# Nanobody substitutions against a Gemmatimonadaceae NUDIX hydrolase

The target was a NUDIX hydrolase from Gemmatimonadaceae, possibly one domain of the full protein.

Target sequence: MPHFTYVLALLFTEDRRRVVLMHKTRPAWQAGRVNALGGKLLPGESALDAARREVREEAGVDVATWEEFLVWDDPVYRMHAVRAFDAAAHGARTAEDQAVFLADAAALPPNVIDNLRWLVPLALDRDVAAPVAVRSAAPEGSGLTEPPPNG

Starting nanobody, numbered sequentially along the chain: QVQLVESGGGLVQAGGSLRLSCTASGRTSDDLDMAWFRQAPGKERDRVSAIELSTGQTWYHDSVKGRFTISRDNAKNTVYLQMNSLKPEDTAVYYCAASNDWMSIVWNKFDYWGQGTQVTVSS

The predicted pose of the binder on its target:
């Protein structure tokens, strides 16, 4: 049963050629990588509304219409991947502390988070019926046997 | 940047209760995710429970559902793990972990860890 819900928001330009991405500085496992916009859903919030809110907060643009194209199910969480094709993408700017930029949707930066390499093409594939359902592999233990370092 | 201090561990008889506390200090944010892990000798570190402080959403490992409750006091940047109906198999060092952004819970990639507190449940 999912307990944590997230949105991954792919905002494309209206011609579908560029996508708004973010240089990540946190969390540590994403630092130095590039990801899409997104975040946690608020209690009672839809994924489409969360995308609109997160994109305004992170990129300073208001995009009213979003479509879910993929739902990722995991025993611990659910991630909603949503897309929009909107001229507002040209106005996307850094509105918080992590840099926002437009990237070529067909030639993603080499340091994107791994799943963007298939999520971005999927979001653009006109022949695929949305949404696509994906499941995580079954979760296992941490794989760690040593005590953690003190933080 | 964030320091975590656990407390509340100890020795308890099976069927008993303990409450663990984890206080975060330093450069915290409203987006802090916090979790409890436990590690018995010679075993992998296991996920126990997690909470997103910004939303109040919680998660529990199946082995502790109905017995353990994670809760928060955001004014104190503190989470609690109320452990009821304790069993000998709950014996472990319990670690608090935290991160200042989304999805750290998902991938067990927490940035900050406490020193751990021993919980021992005797038969």
């Amino acid at each position: 049963m999912p307990h944590f819900t997230y949105v991954l928001a792919l905002l494309f330009t209206e011609d579908r050629r560029r996508v708004v991405l973010m240089h990540k500085t946190r969390p540590a496992w994403q630092a130095g990588r590039v990801n899409a916009l997104g975040g946690k859903l608020l209690p009672g919030e839809s994924a489409l509304d969360a995308a609109r809110r997160e994109v305004r907060e992170e990129a300073g643009v208001d995009v009213a219409t979003w479509e879910e194209f993929l739902v990722w199910d995991d025993p611990v969480y659910r991630m909603h991947a949503v897309r929009a094709f909107d001229a507002a993408a040209h106005g996307a700017r850094t509105a918080e502390d992590q840099a926002v930029f437009l990237a070529d949707a067909a030639a993603l930066p080499p340091n994107v988070i791994d799943n963007l390499r298939w999520l971005v093409p999927l979001a653009l594939d006109r022949d695929v019926a949305a949404p696509v359902a994906v499941r995580s592999a079954a979760p296992e233990g941490s794989g760690l046997t040593e005590p953690p370092p003190n933080g | 940047q964030v320091q975590l201090v656990e407390s509340g561990g100890g020795l308890v008889q099976a069927g008993g209760s303990l409450r663990l506390s984890c206080t975060a200090s330093g450069r915290t944010s409203d987006d802090l995710d916090m979790a409890w892990f436990r590690q018995a000798p010679g075993k992998e570190r296991d996920r126990v429970s997690a909470i997103e402080l910004s939303t109040g959403q919680t998660w529990y490992h199946d082995s502790v559902k109905g017995r353990f409750t994670i809760s928060r006091d955001n004014a104190k940047n503190t989470v609690y793990l109320q452990m009821n109906s304790l069993k000998p198999e709950d014996t472990a060092v319990y670690y608090c972990a935290a991160s200042n952004d989304w999805m750290s819970i998902v991938w067990n990639k927490f940035d900050y860890w406490g020193q751990g507190t021993q919980v021992t449940v005797s038969s």

All structures and binding effects here are computational predictions, and none was measured experimentally.

## Trial 1: Asp101His + Ser104Met

This pair of CDR3 substitutions came out far behind the starting design, the initial reference, in the prediction. Asp101 had formed salt bridges with target Lys24 and Arg26, while Ser104 only grazed target Pro27 and Trp29. The variant had no reliable pose. Removing a carboxylate from a basic patch was a plausible cause, although the larger methionine may also have contributed.

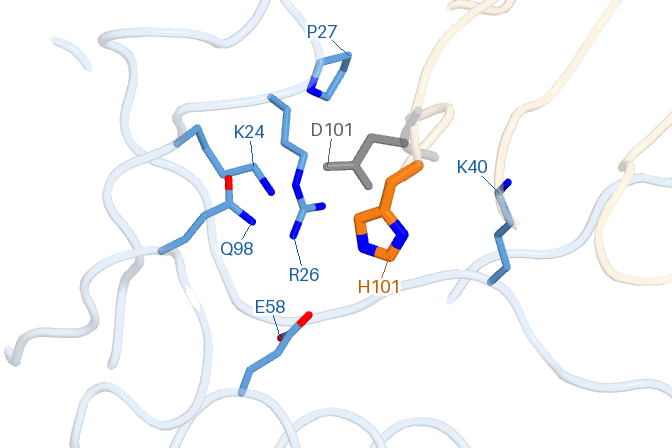
Asp101His near target Lys24, Arg26 and Pro27, with the old side chain gray, the new one orange and target residues blue. Each close-up shows one of several predicted models, with close polar atoms joined by dashes; the text goes by what most predictions agree on, which may be fewer bonds.

## Trial 2: Asp31Asn + Asp111Glu

These substitutions were expected to hurt binding. In the reference, Asp31 of CDR1 made a backbone hydrogen bond to target Lys40, and Asp111 of CDR3 lay against target Ala28 and hydrogen-bonded to its backbone. The variant could not be placed with confidence. Either the lost charge at 31 or the extra length at 111 could have been responsible.

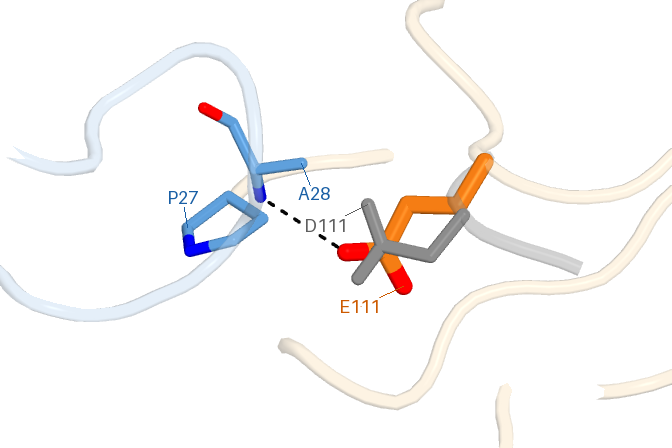
Asp111Glu beside target Pro27 and Ala28.

## Trial 3: Lys109Arg

Predicted affinity increased with Lys109Arg in CDR3, and this design became the reference. Lysine had rested against Trp29, in a target helix; arginine kept that contact and added a backbone hydrogen bond to the same residue. Its flat, charged guanidinium group may suit the indole ring. Elsewhere, binder Glu52 gained packing with target Tyr6 and binder Met103 with target Pro27, while binder Asp31 lost its bond to target Lys40.

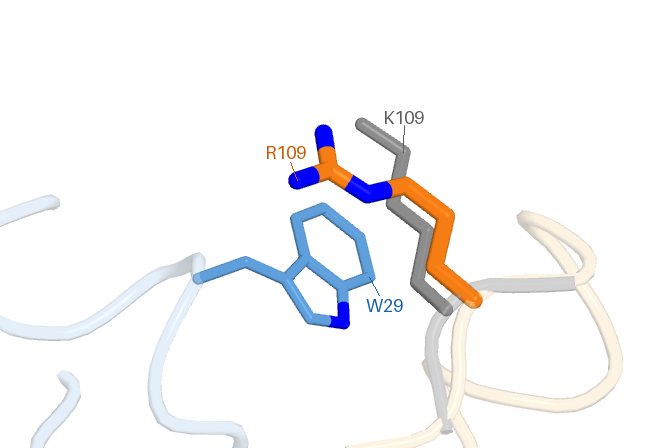
Lys109Arg beside target Trp29.

## Trial 4: Val106Pro

Val106Pro in CDR3 was far inferior by the score. Valine had nestled against the target's strand residues Tyr6 and Tyr77, whereas proline scarcely reached Tyr77. Hydrogen bonds from binder Glu52 to target Tyr6 and from binder Ser54 to target Lys40 also disappeared, despite a new salt bridge between binder Arg47 and target Asp74. Proline's constrained backbone may have distorted the loop.

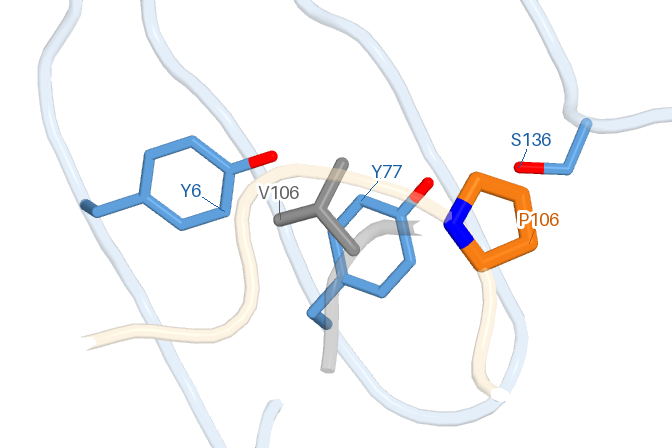
Val106Pro with target Tyr6 and Tyr77.

## Trial 5: Trp59Gln

Predicted affinity decreased sharply with Trp59Gln in CDR2. The tryptophan had covered target His3, Phe4, Val76 and Glu140, while glutamine touched Phe4 and Leu144 in a shifted pose. Binder Ala50 also lost contact with target Phe4, and gains elsewhere did not compensate. The broad indole ring probably helped seat CDR2 in a way that a narrow, polar side chain could not.

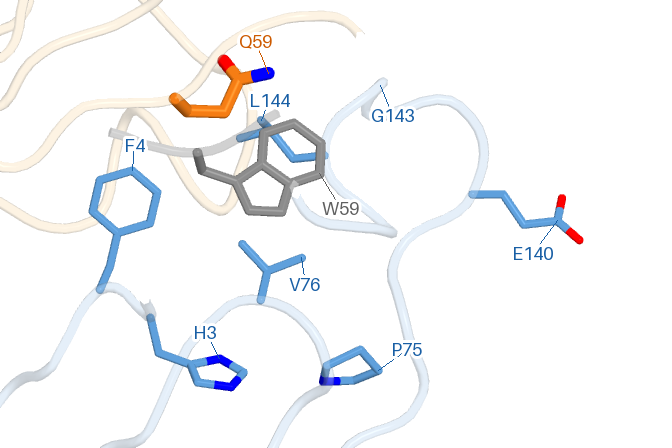
Trp59Gln among target His3, Phe4, Val76, Glu140 and Leu144.

## Trial 6: Ile51Leu + Asn108Arg

The combination came out behind in the prediction. Position 51 in CDR2 stayed at the fringe of target Phe4. In CDR3, Asn108 had only brushed target Gly141, whereas arginine formed a salt bridge with target Asp74 and packed against Ala138 and Gly143. Framework Arg45 lost its hydrogen bond to the backbone of target Glu146. The contacts did not clearly explain the decline, and neither substitution was tested alone.

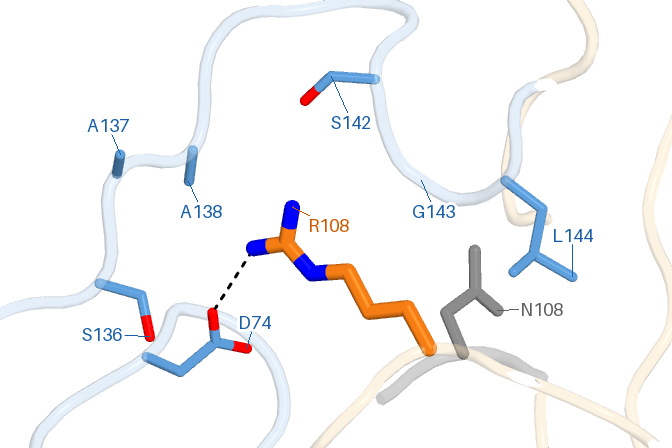
Asn108Arg near target Asp74, Ala138 and Gly143.

## Trial 7: Val106Tyr

Val106Tyr was inferior to the reference by the score. The larger CDR3 side chain gave up valine's packing against target Tyr6 and Tyr77 and made only glancing contact with Trp72 and Tyr77. Binder Glu52 also stopped packing against target Tyr6. Together with the proline result, this suggested a site sensitive to shape, where an added aromatic ring did not fit well.

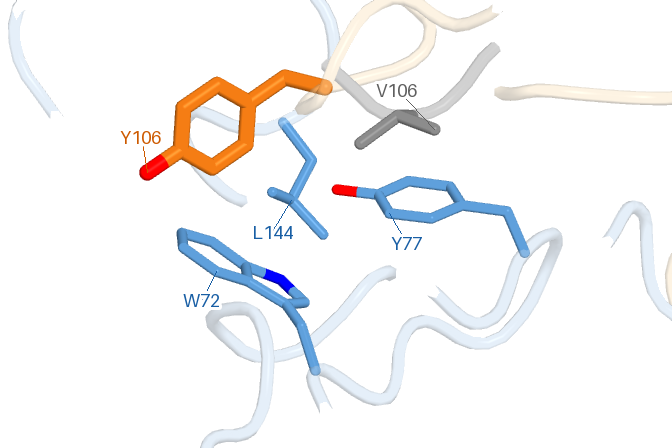
Val106Tyr near target Trp72 and Tyr77, with the old binder laid onto the new pose.

## Trial 8: Ile105Tyr

This CDR3 substitution was expected to hurt. Isoleucine had leaned on target Phe4, but tyrosine found no persistent partner. Binder Glu52 traded its hydrogen bond to target Tyr6 for a salt bridge with target Lys40, and binder Ser54 lost its bond to that lysine. The bulkier side chain may have unsettled the area where CDR2 and CDR3 met the target together.

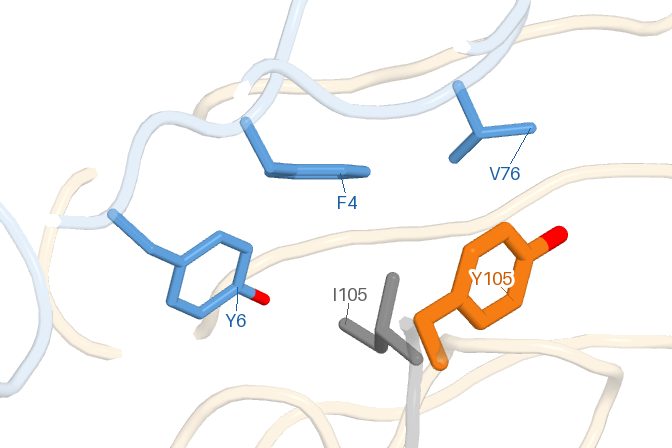
Ile105Tyr with target Phe4, Tyr6 and Val76.

## Trial 9: Gln57Leu

With Gln57Leu in CDR2, predicted affinity decreased. Both side chains packed against target Phe4, so the added hydrophobicity brought no new partner. The pose shifted, and the binder lost Glu52's packing with target Tyr6, Ser54's hydrogen bond to target Lys40 and Met103's contact with target Pro27. The cost seemed to lie in that wider rearrangement.

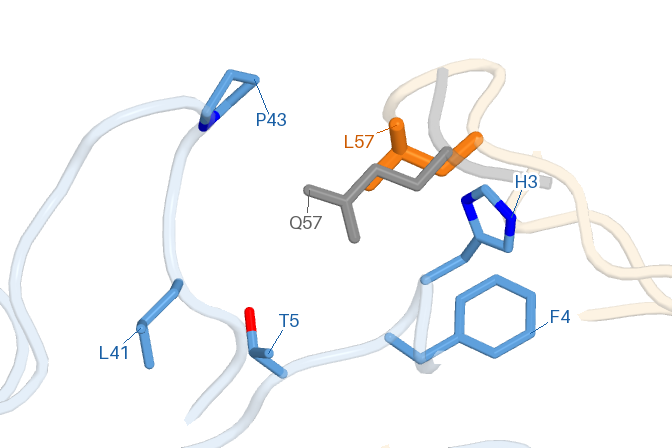
Gln57Leu near target His3, Phe4 and Pro43.

## Trial 10: Glu52Phe

Glu52Phe in CDR2 fell far behind in the prediction. Glutamate had packed against target Phe4, Tyr6 and Lys40 and hydrogen-bonded to Tyr6. With phenylalanine, no dependable pose emerged. Despite its aromatic neighbors, this site appeared to need a polar group, since a phenyl ring can neither accept the tyrosine's hydrogen bond as glutamate does nor balance the lysine's charge.

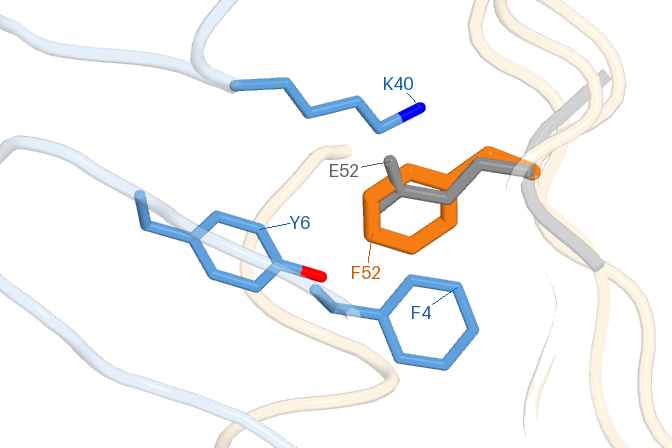
Glu52Phe among target Phe4, Tyr6 and Lys40.

## Trial 11: Arg109Thr

Arg109Thr was expected to hurt considerably. The CDR3 arginine had supplied packing and a backbone hydrogen bond to target Trp29, and the threonine variant's placement was uncertain. A short, branched, neutral side chain probably could not lie along the indole as lysine and arginine had.

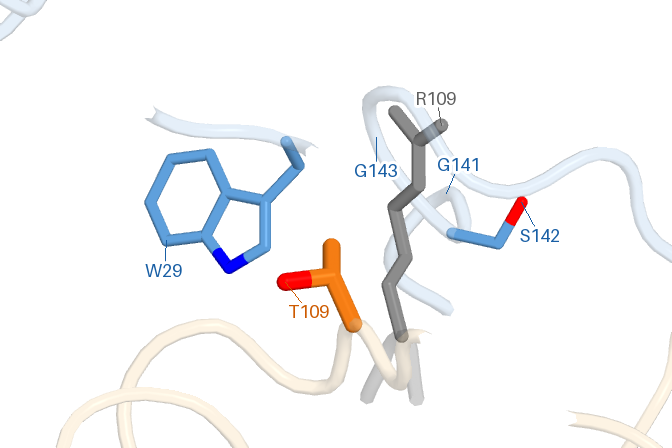
Arg109Thr near target Trp29.

## Trial 12: Asn100Leu

By the score, Asn100Leu in CDR3 was inferior. Neither side chain made more than slight contact with target Arg26, but nearby interactions suffered: binder Asp101 lost its salt bridge to Arg26, and binder Met103 no longer packed against target Pro27. Asparagine may have supported the loop shape that presented these residues.

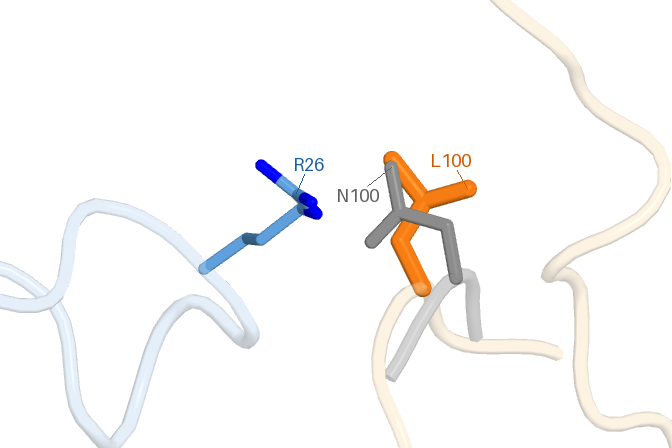
Asn100Leu beside target Arg26.

## Trial 13: Arg109Gln

Predicted affinity decreased with Arg109Gln in CDR3, though less severely than with threonine. Glutamine still packed against target Trp29 but lacked the backbone hydrogen bond, and binder Glu52 lost packing with target Tyr6. Across the variants at 109, a longer side chain appeared to preserve the Trp29 contact, with arginine's planar, charged tip the best match.

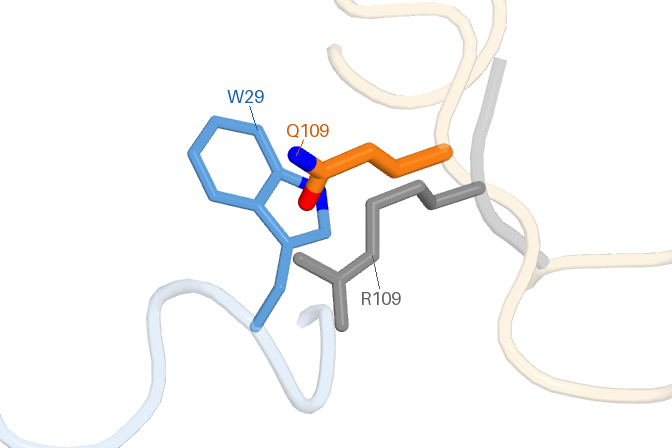
Arg109Gln beside target Trp29.

## Trial 14: Val106Ala

The prediction put Val106Ala behind the reference. Alanine kept this CDR3 position in contact with target Tyr6 and Tyr77 and added a backbone hydrogen bond to Tyr77. However, binder Glu52 again exchanged its bond to target Tyr6 for a salt bridge with target Lys40, and binder Ser54 lost its bond to Lys40. With smaller, larger and cyclic replacements all behind, valine seemed the right size to preserve the surrounding polar network.

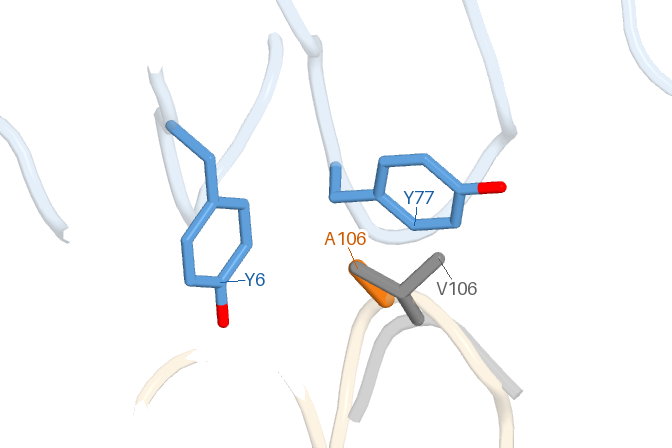
Val106Ala with target Tyr6 and Tyr77.

## Trial 15: Met103Leu + Ile105Thr

This CDR3 pair was far inferior by the score. Met103 had packed against target Pro27 and Gln30, and Ile105 against target Phe4. The variant yielded no trustworthy pose. Leucine introduced branching at one site and threonine reduced nonpolar surface at the other, but their effects could not be separated.

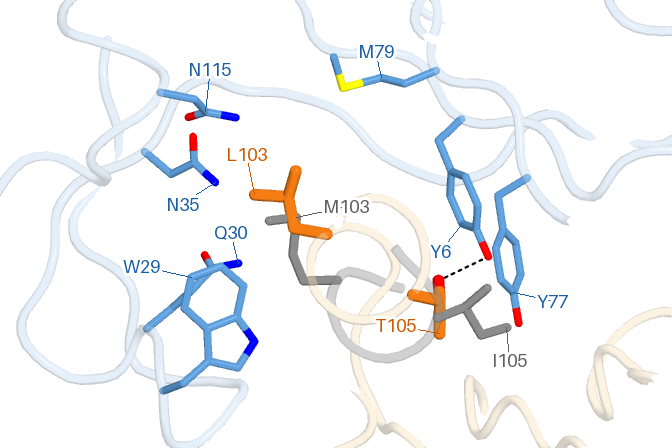
Met103Leu + Ile105Thr near target Tyr6, Trp29, Gln30 and Asn35.

## Trial 16: Asp33Tyr

Asp33Tyr in CDR1 was expected to hurt binding. Aspartate's salt bridge with target Lys40 gave way to a marginal tyrosine contact. Binder Glu52 formed a salt bridge with the lysine instead, while losing its contacts with target Phe4 and Tyr6. This suggested that Asp33 both balanced the lysine's charge and left Glu52 free to engage the tyrosine.

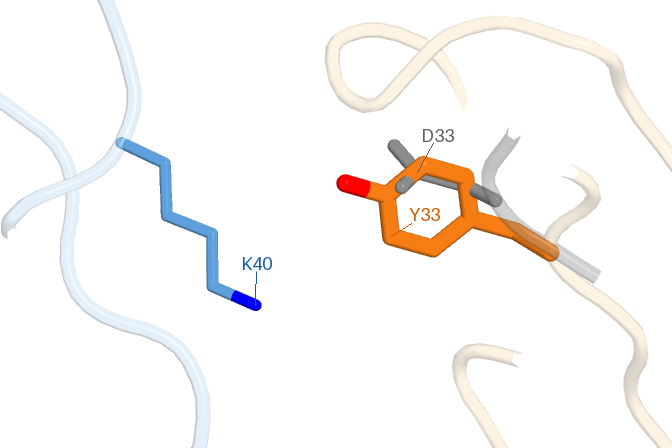
Asp33Tyr beside target Lys40.

## Trial 17: Met103Gln

Met103Gln in CDR3 came out ahead in the prediction and was carried forward as the reference. Glutamine retained methionine's packing against target Pro27 and Gln30 and added hydrogen bonds to Gln30 and Asn35. Binder Asp31 also recovered its backbone bond to target Lys40. An amide of similar reach probably suited this partly polar site by pairing with the target's amides without sacrificing fit.

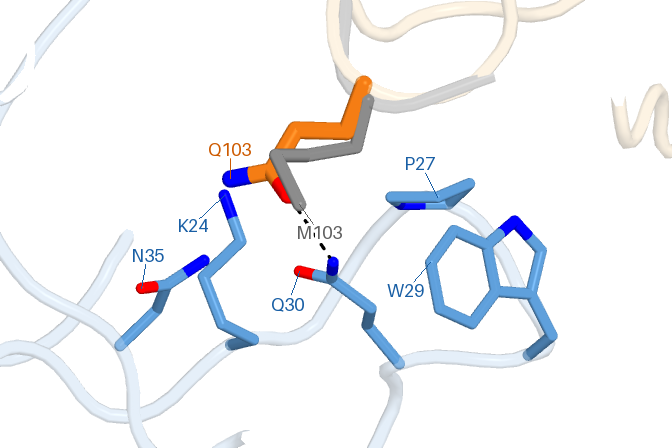
Met103Gln among target Pro27, Trp29, Gln30 and Asn35.

## Trial 18: Gln57Ser + Trp107Asn

The pair was superior by the score and became the reference. In CDR2, Ser57 kept glutamine's contact with target Phe4. In CDR3, Trp107 had packed against target Trp29 and Ile113, while asparagine retained only Trp29. Smaller side chains may have eased crowding, but the contacts did not explain the gain, and neither substitution could be credited alone.

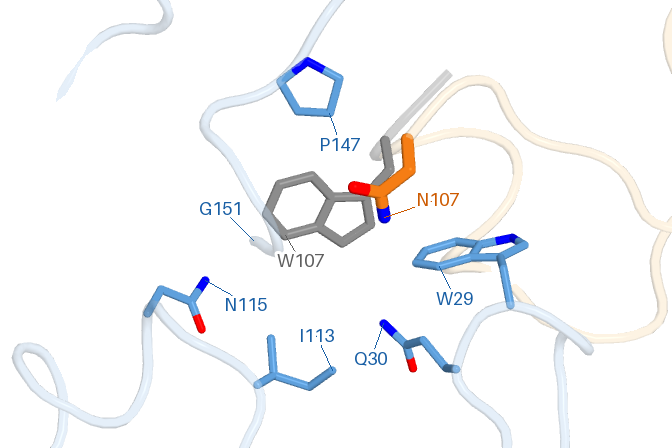
Trp107Asn near target Trp29, Gln30 and Ile113.

## The resulting design

The best design carried Gln57Ser + Met103Gln + Trp107Asn + Lys109Arg. It came out far ahead of the starting nanobody in the prediction, with a confidently modelled interface.

Final sequence: QVQLVESGGGLVQAGGSLRLSCTASGRTSDDLDMAWFRQAPGKERDRVSAIELSTGSTWYHDSVKGRFTISRDNAKNTVYLQMNSLKPEDTAVYYCAASNDWQSIVNNRFDYWGQGTQVTVSS

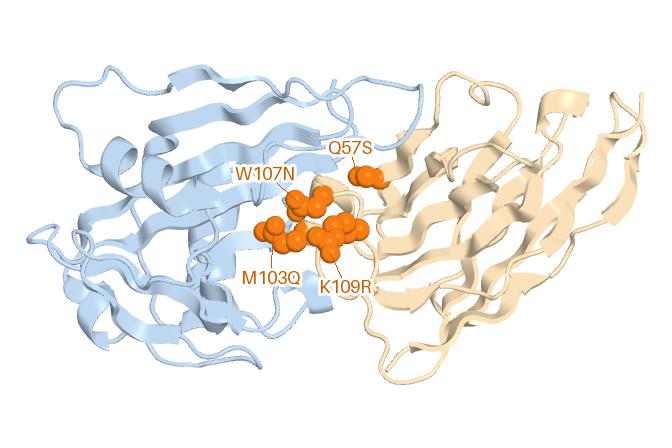
The whole final complex, with the target pale blue, the binder pale orange and side chains that differ from the start as orange spheres.

## What the predictions favored

On the target's aromatic surface around Phe4, Tyr6 and Tyr77, the predictions favored a broad ring at binder position 59 and branched aliphatic residues at 105 and 106, specifically Trp59, Ile105 and Val106. Binder Trp102 packed against target Tyr6, Gly38, Gly39, Lys40 and Met79, but was never varied.

The polar core favored binder Asp33 and Ser54 facing target Lys40, with binder Glu52 hydrogen-bonded to target Tyr6. Binder Asp101 paired with target Lys24 and Arg26, apparently supported by binder Asn100, although Asp101 was changed only as part of a pair.

Along target Pro27 to Gln30, the favored binder residues were a long, planar cation at 109 and a hydrogen-bonding amide at 103, with Asp111 retained against target Ala28. Smaller polar residues at binder positions 57 and 107 were favored together.

The predictions argued against aromatic replacements at binder positions 33, 52, 105 and 106, leucine at 57 or 100, proline or alanine at 106, and shorter neutral residues at 59 or 109. Extra salt bridges were no guarantee of progress: those to target Asp74, and those from binder Glu52 to target Lys40, appeared only in designs that came out behind.